# A helical minibinder against MAB_4074c

The target was the putative lipoprotein MAB_4074c from Mycobacteroides abscessus: CSNDKPAGAAQVSSGSNAEVKVDGKDLAGLDLKSVTCVKQGGNINVASAAINGQQGLGVVMTDEATPKVTSLGLVYDGAALAVSEGMGAKVGSADVKVDGKTYTITGEASGADVKNPMAGMITKPFTIKVSCG

The starting design was a 94-residue minibinder: MSLEEAIAIVEATPDPEYKMPLYNLWILMKALETTYESRATLLRPLLREAEDDGDEDEARRIRRMLRRLRRYYMRERRRLMRMFRRVLREYRNQ

Backbone model:
């Protein structure tokens, strides 16, 4: 839907052909068909819409020619991993490549088991590919 | 305590024995926050569309989803923040 009527309104598009991999493996239980893009307020948000259990994806990146990931969250298989470009500590890293409306986000995310966070830190490579548009 | 306040505390904690668990807890809370906020940002325009279309069944469904997401996030964040405060208290009492 090309709906640009209100100024500042969110632009929602389905993330066709979405791919989400952690450590080279598809995330079991993540509904790739529910991965959706929302462009709003100078940001691109990529998120999984399906609410099945605790698994999910959220990415915030700048809406510019070469986007910069400001925040990323991955919750899967009881673990939560982050990339954060915030004041203070930087966590993980991510790069974005753009080809038309297709965004390929790659990097490393860090986190832990949500129910047993004292068991140690986890760092995993990830790849997220989504077409927003 | 906000996550901004929490990371400032982590940065100000010199002892790695305490800094690393505090940092890990902050990372977890940040991951949960980002995931929640991005999904909520997705669902709000969809709710608006359902309301505009008069689709009350869909609107109620989306409102329920938003409530579930917020409840889960707030519950887990509170639990993790309690753990964060416990570790910080142990550091300050050494």
């Amino acid at each position: 839907c090309s709906n640009d009527k209100p100024a500042g309104a969110a632009q929602v598009s389905s993330g066709s052909n979405a791919e989400v991999k952690v450590d080279g493996k598809d995330l079991a239980g993540l509904d790739l068909k529910s991965v959706t893009c929302v462009k709003q307020g100078g940001n691109i948000n990529v998120a999984s819409a399906a609410i099945n259990g605790q698994q999910g994806l959220g990415v915030v990146m700048t809406d510019e020619a070469t986007p910069k990931v400001t925040s990323l969250g991955l919750v899967y298989d009881g673990a939560a991993l982050a990339v954060s470009e915030g004041m203070g500590a930087k966590v993980g890293s991510a790069d974005v490549k753009v080809d038309g409306k297709t965004y390929t986000i790659t990097g490393e995310a860090s986190g832990a088991d949500v129910k047993n966070p004292m068991a140690g830190m986890i760092t995993k490579p990830f790849t997220i590919k989504v077409s927003c548009g | 305590m906000s996550l901004e306040e929490a990371i400032a505390i982590v940065e100000a904690t010199p002892d790695p024995e305490y800094k690393m668990p505090l940092y890990n807890l902050w990372i977890l809370m940040k991951a949960l926050e980002t995931t929640y906020e991005s999904r909520a940002t997705l669902l709000r325009p969809l709710l608006r569309e359902a309301e505009d279309d008069g689709d009350e069944d869909e609107a109620r469904r989306i409102r329920r989803m938003l409530r579930r997401l917020r409840r889960y996030y707030m519950r887990e964040r509170r639990r993790l923040m309690r753990m964060f405060r416990r570790v910080l208290r142990e550091y300050r009492n050494q």

The binder laid its second helix across a target sheet rich in small residues, including Gly56, Gly58, Gly73 and Ala80, which leave the backbone relatively accessible. Its first helix met the target loop around Ala89, and its third reached the loops carrying Ile51 and Val114. All structures and binding effects described here were computed and would need testing by experiment.

Each mutant was built from, and compared with, the working design, meaning the best one so far.

## The sheet and its bordering loops

Introduced into this binder, Glu76Arg was a neutral change for predicted binding. Glu76, on the third helix, had formed a salt bridge with target Lys115, whereas arginine lay against target Gln54 and hydrogen-bonded to it. One polar contact may have replaced another. The starting sequence remained the working design.

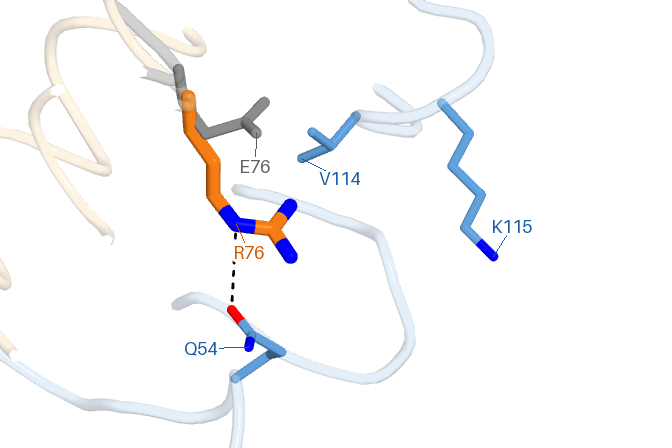
Glu76Arg is shown near target Gln54 and Lys115, with the old side chain gray, the new one orange and target residues blue. These views use one predicted model apiece and draw its polar contacts as dashes; only those that persist from model to model count as bonds in the text.

Thr34Ile left the design an equally good binder in the model. On the second helix, isoleucine gave up threonine's hydrogen bond to target Ser71 but still covered Ser71, Leu72 and Gly73, and also reached Gly58. The added nonpolar contact may have offset the missing hydroxyl.

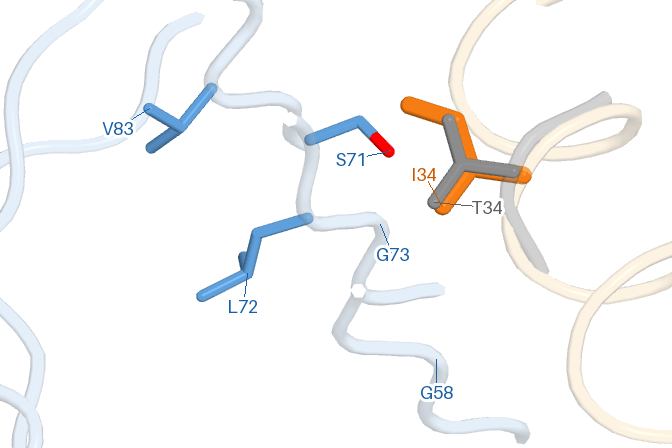
Thr34Ile is shown with target Gly58, Ser71, Leu72 and Gly73.

Modeling suggested that, with Arg39Thr, the binder retained its affinity. Arginine had hydrogen-bonded to the target backbone at Ser48 and Ala50. The much shorter threonine kept the Ser48 bond, suggesting that neither the charge nor the reach to Ala50 was essential.

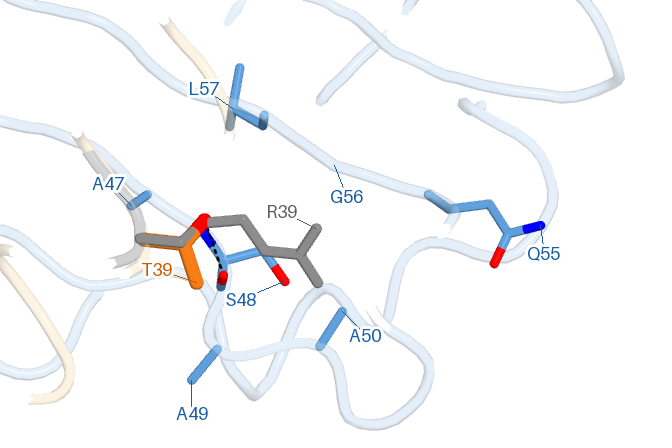
Arg39Thr is shown with target Ser48, Ala49 and Ala50.

With the working design as the baseline, Tyr23Phe plus Arg39Tyr lowered predicted affinity. Phe23 still touched target Val91 but had no hydroxyl for the backbone of Lys90. Tyr39 rested against target Ser48, Ala49 and Ile51, bonding to the Ala49 backbone in place of arginine's partners. Either change could have caused the decline.

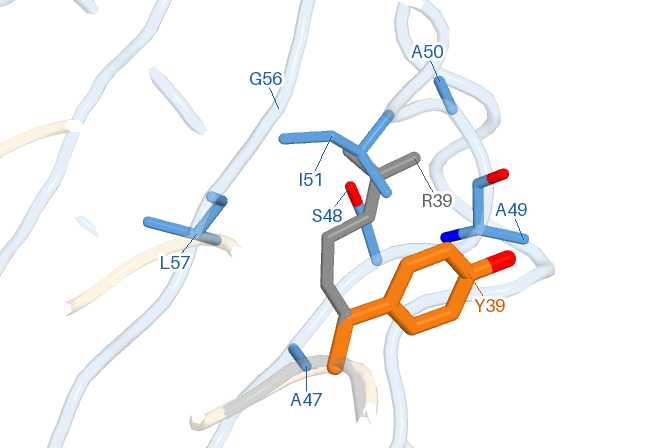
Arg39Tyr is shown with target Ser48, Ala49 and Ile51.

With Ile27Thr and Glu37Arg, the modeled association seemed to hold. Ile27 had rested on target Val91, which the smaller threonine only grazed, while position 37 made no lasting target contact with either charge. Close packing at 27 appeared dispensable here.

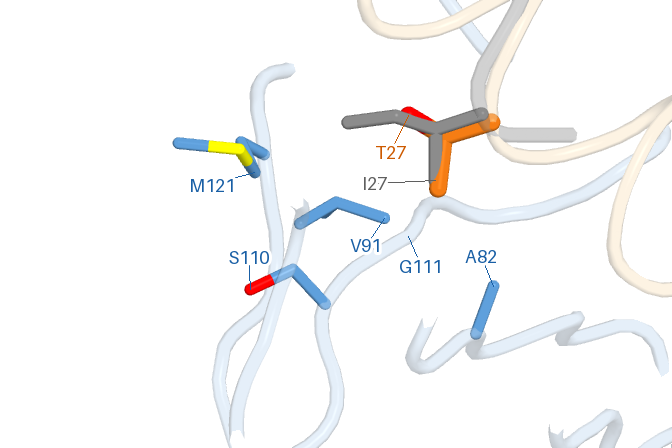
Ile27Thr is shown with target Ala82, Val91, Ser110 and Gly111.

Under Arg39Gln and Leu80Met, predicted binding was unaffected. Gln39 hydrogen-bonded to the backbone and side chain of target Ser48, and Met80 made firmer contact with target Val114. Glutamine and threonine both kept the Ser48 backbone bond that tyrosine lacked, hinting that it mattered.

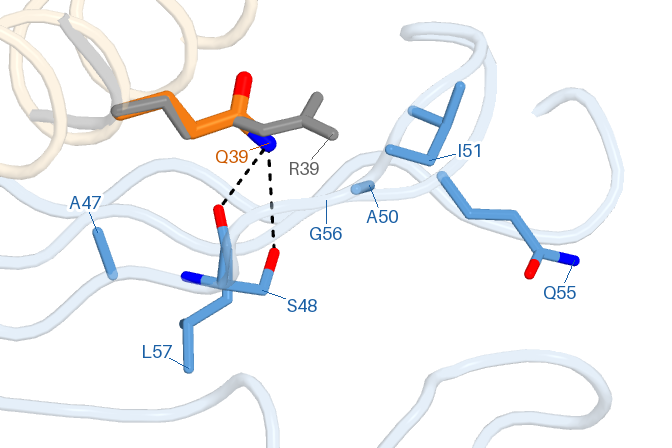
Arg39Gln is shown with target Ala47, Ser48 and Ala50.

Introduced together, Thr34Phe and Leu46Tyr were a predicted setback for binding. Phe34 lost the target Ser71 hydrogen bond and Gly73 contact, reaching Ala82 and Ser84 instead. Tyr46 met target Lys5, Pro6 and Ala7, where leucine had had no steady partner. The ring at 34 may have been too bulky for the sheet, although the substitutions were not separated.

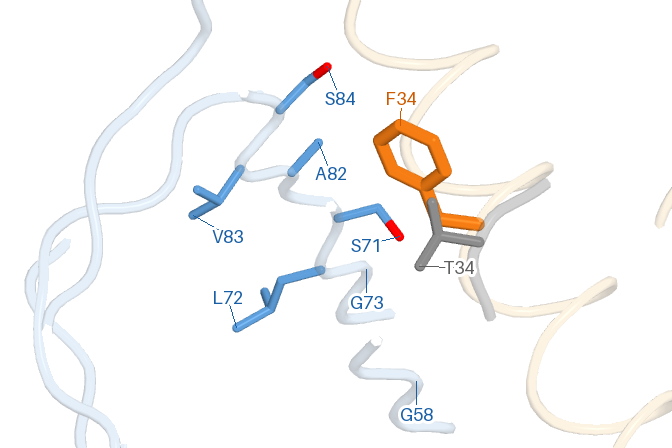
Thr34Phe is shown with target Ser71, Leu72, Ala82 and Ser84.

Ser38Leu with Glu76Tyr left the design a far weaker binder by prediction. The complex could not be modeled reliably, so the new contacts were unknown. Ser38 had sat directly against target Gly58, where leucine plausibly lacked room. Losing the Glu76 salt bridge had been tolerated with arginine, but tyrosine there could have brought its own penalty.

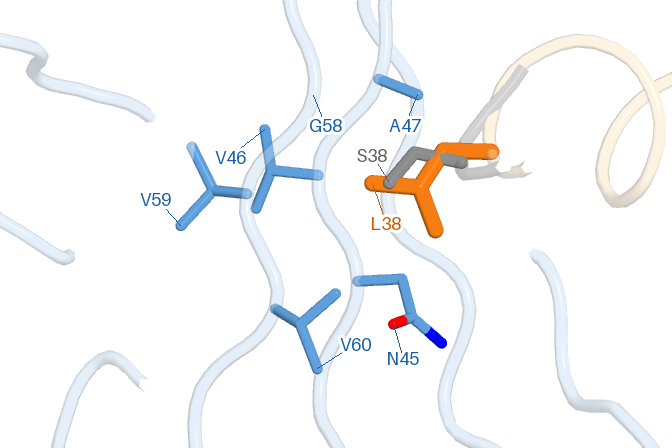
Ser38Leu is shown with target Asn45, Gly58 and Val59.

Modeling suggested that the binder kept its affinity after Ala31Tyr. Alanine had nestled against target Ala80, Leu81 and Ala82. Tyrosine extended over target Gly73, Leu74 and Val75 to bond with the Gly53 backbone, while binder Leu28 and Thr34 lost contacts. Gains and losses may have cancelled.

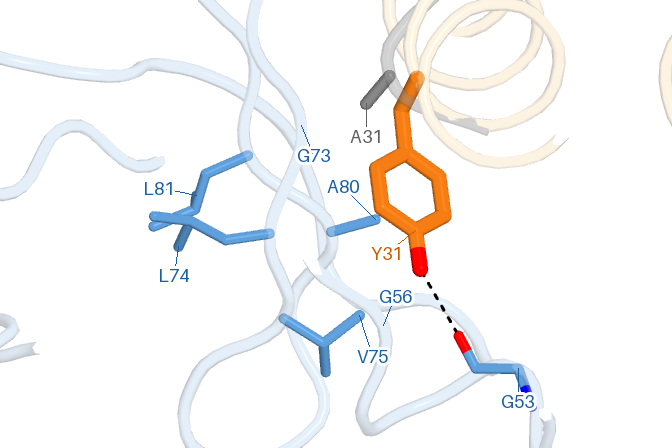
Ala31Tyr is shown with target Gly53, Gly73, Val75 and Ala80.

## The loops around target Val114 and Gly88

Against the working design, Arg79Tyr kept predicted affinity at baseline. Arginine had bonded to the backbone of target Val114 but sat near the positive Lys115. Tyrosine only brushed this loop, so relief from repulsion may have balanced the lost bond.

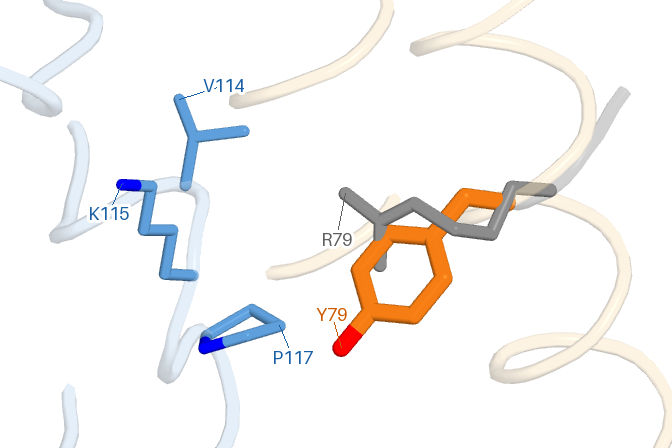
Arg79Tyr is shown with target Val114, Lys115 and Pro117.

With Ile27Gln and Leu28Trp, the computed association seemed to deteriorate sharply, and no trustworthy arrangement emerged. Leu28 had fitted among target Ala80, Ala112, Val114 and Pro117. Tryptophan may have overfilled this nonpolar hollow, though placing polar Gln27 beside target Val91 could also have contributed.

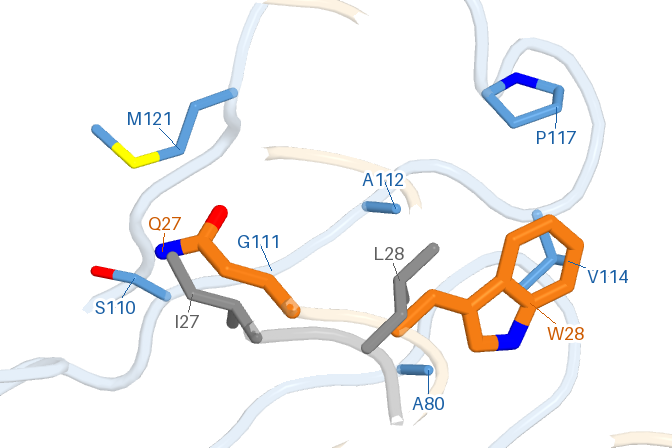
Leu28Trp and Ile27Gln are shown with target Ala80, Ala112, Val114 and Pro117.

Under Glu11Lys and Thr34Ile, predicted binding was unchanged. On the first helix, Lys11 bonded to the target backbone at Gly88, whereas glutamate had used Ala89. Backbone offers both donors and acceptors, which may explain how either charge found a partner. Ile34 again covered target Ser71 through Gly73.

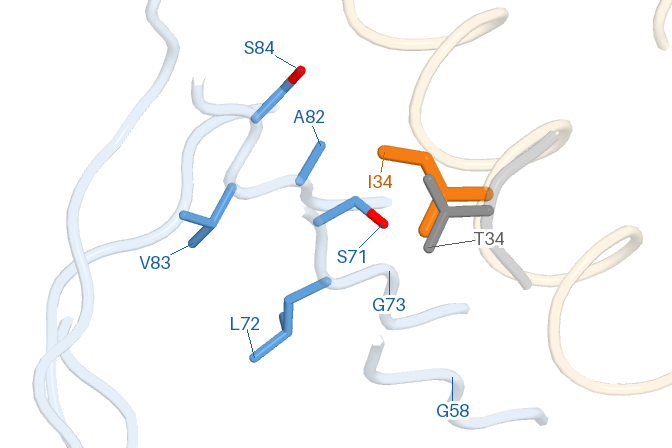
Thr34Ile is shown with target Ser71, Leu72 and Gly73.

Introduced as a pair, Glu11Lys and Arg79Tyr were probably a setback for predicted binding. Lys11 again bonded to target Gly88, Tyr79 lacked the bond to target Val114, and binder Leu28 lost contact with that valine. Each substitution had been tolerated in another mutant, and the contacts did not clearly explain the difference. The working design was still the starting sequence.

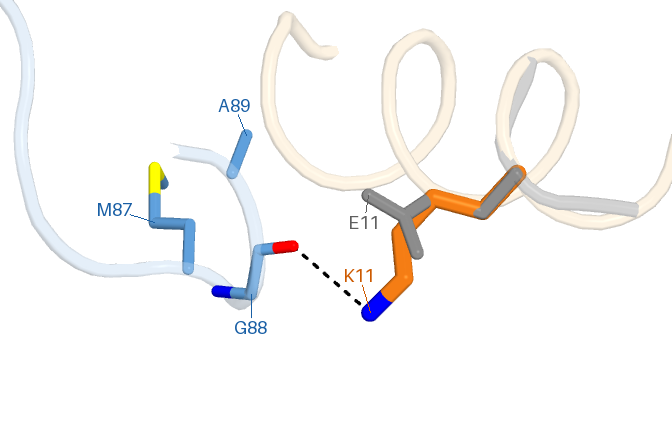
Glu11Lys is shown with target Met87, Gly88 and Ala89.

## The surface from target Gly56 to Met121

Leu32Tyr with Thr35Asn left the design a far stronger binder in the model. Leu32 had scarcely reached target Val75, whereas tyrosine spanned Val75, Ala80 and Val114. Asn35 added a hydrogen bond to the backbone of target Gly56, where threonine had only made packing contact. An amide suits such exposed backbone because it can both donate and accept hydrogen bonds. Nearby, binder Ser38 gained bonds to target Asn45 and the Val59 backbone. Both substitutions entered the working design.

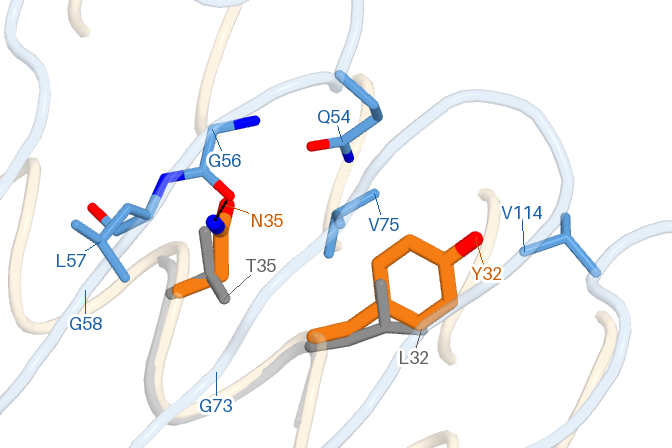
Thr35Asn and Leu32Tyr are shown with target Gly56, Gly73, Val75 and Val114.

Modeling suggested that, with Asn24Thr, the binder gained affinity. Both side chains lay against target Met121, and binder Tyr23 now joined that contact. Threonine's methyl group may have suited the nonpolar methionine better than an amide did. Thr24 was carried forward.

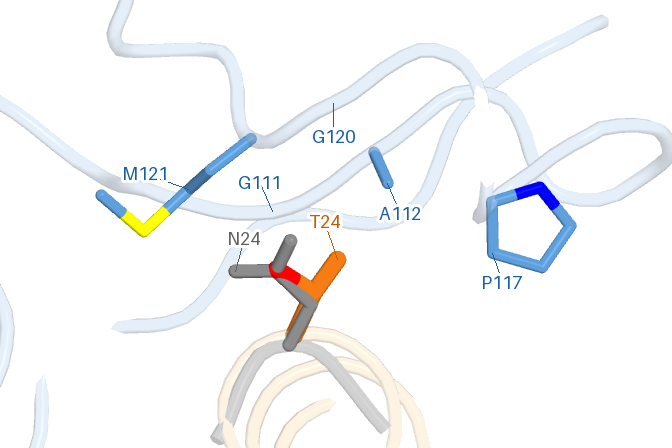
Asn24Thr is shown with target Pro117, Gly120 and Met121.

With this new working design as the baseline, Tyr32Val plus Arg79Tyr kept predicted affinity level. Val32 only skimmed target Ala80, while Tyr79 preserved the backbone bond to target Val114. Tolerance for losing the ring at 32 hinted that Asn35 mattered more in the earlier gain, although it was never tested alone.

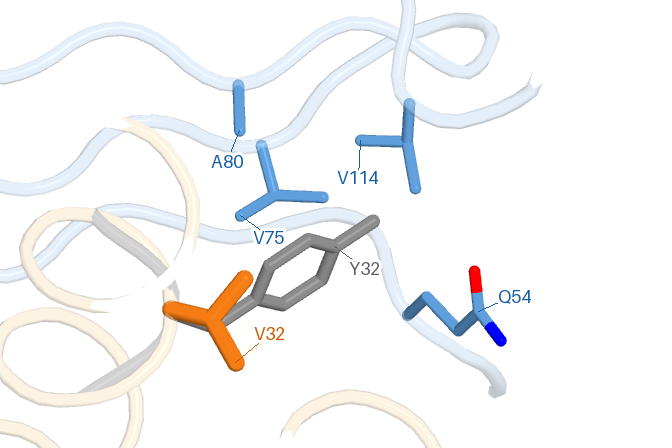
Tyr32Val is shown with target Val75, Ala80 and Val114.

With Tyr32Phe and Arg79Tyr, the modeled association seemed to hold. Phe32 kept the ring's contacts and added target Gln54, while Tyr79 lay loosely beside the target's Val114 loop. The hydroxyl at 32 appeared unnecessary. The working design retained Tyr32 and Arg79.

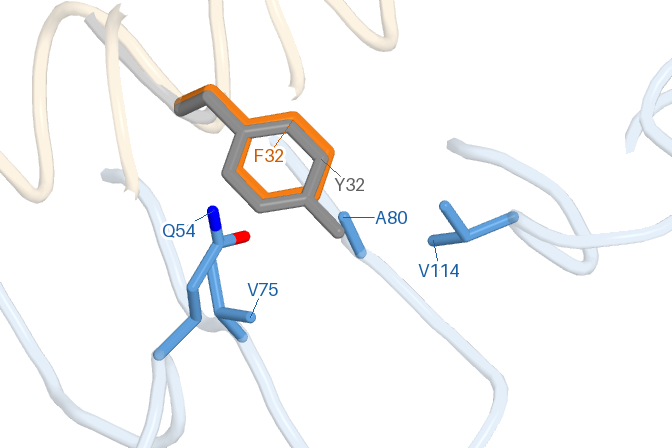
Tyr32Phe is shown with target Gln54, Val75, Ala80 and Val114.

## The edges at target Met118 and Val12

Under Pro21Met and Pro45Ala, predicted binding was better. Met21 touched target Met118 as proline had, and Ala45 made lighter contact with target Ala10 and Val12. Meanwhile, binder Leu43 reached target Ala49, binder Glu49 met target Val12, and binder Arg39 gained a bond to target Ser48. Proline lacks the backbone hydrogen used in helical bonding, so its removal may have let the second helix settle better. Neither substitution was isolated, and both were kept.

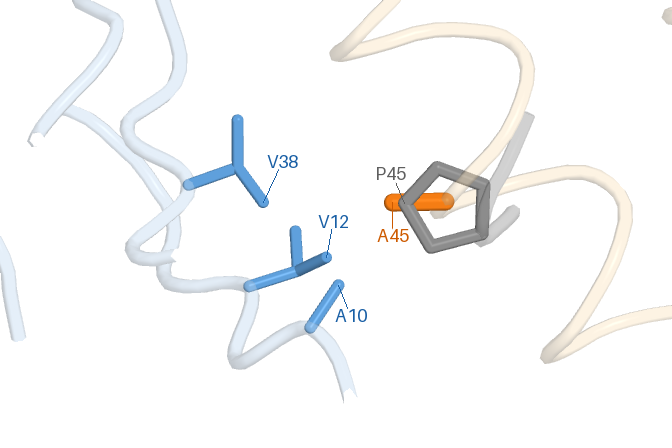
Pro45Ala is shown with target Ala10, Val12 and Val38.

## The whole interface

The best design combined Pro21Met, Asn24Thr, Leu32Tyr, Thr35Asn and Pro45Ala. It had a confidently modeled interface and was predicted to bind far better than the start.

Its sequence was: MSLEEAIAIVEATPDPEYKMMLYTLWILMKAYETNYESRATLLRALLREAEDDGDEDEARRIRRMLRRLRRYYMRERRRLMRMFRRVLREYRNQ

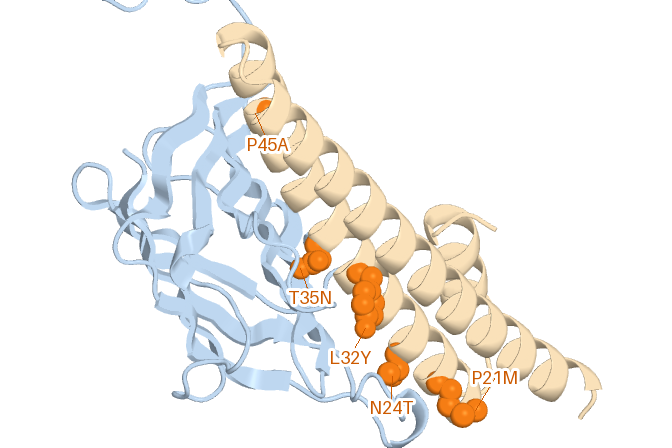
The final complex is shown with the target pale blue, the binder pale orange and side chains that differ from the start as orange spheres.

The predictions favored a second helix that met the target's sheet with compact polar side chains. Binder Asn35 bonded to the target backbone at Gly56 and Gly73, binder Ser38 to target Asn45 and Val59, and position 39 accepted residues that bonded to the backbone of target Ser48. Around these, the favored design placed Leu28 in the hollow by target Ala80 and Pro117, and Thr24 against target Met121, with the prolines at 21 and 45 replaced.

Binder positions 31, 32 and 79 allowed more variety, and 34 accepted threonine or isoleucine. The predictions argued most strongly against added bulk at 28 and 38, and also against aromatic rings at 34 and 39, although each of these came with a second substitution. Pairing Lys11 with Tyr79 was probably also best avoided.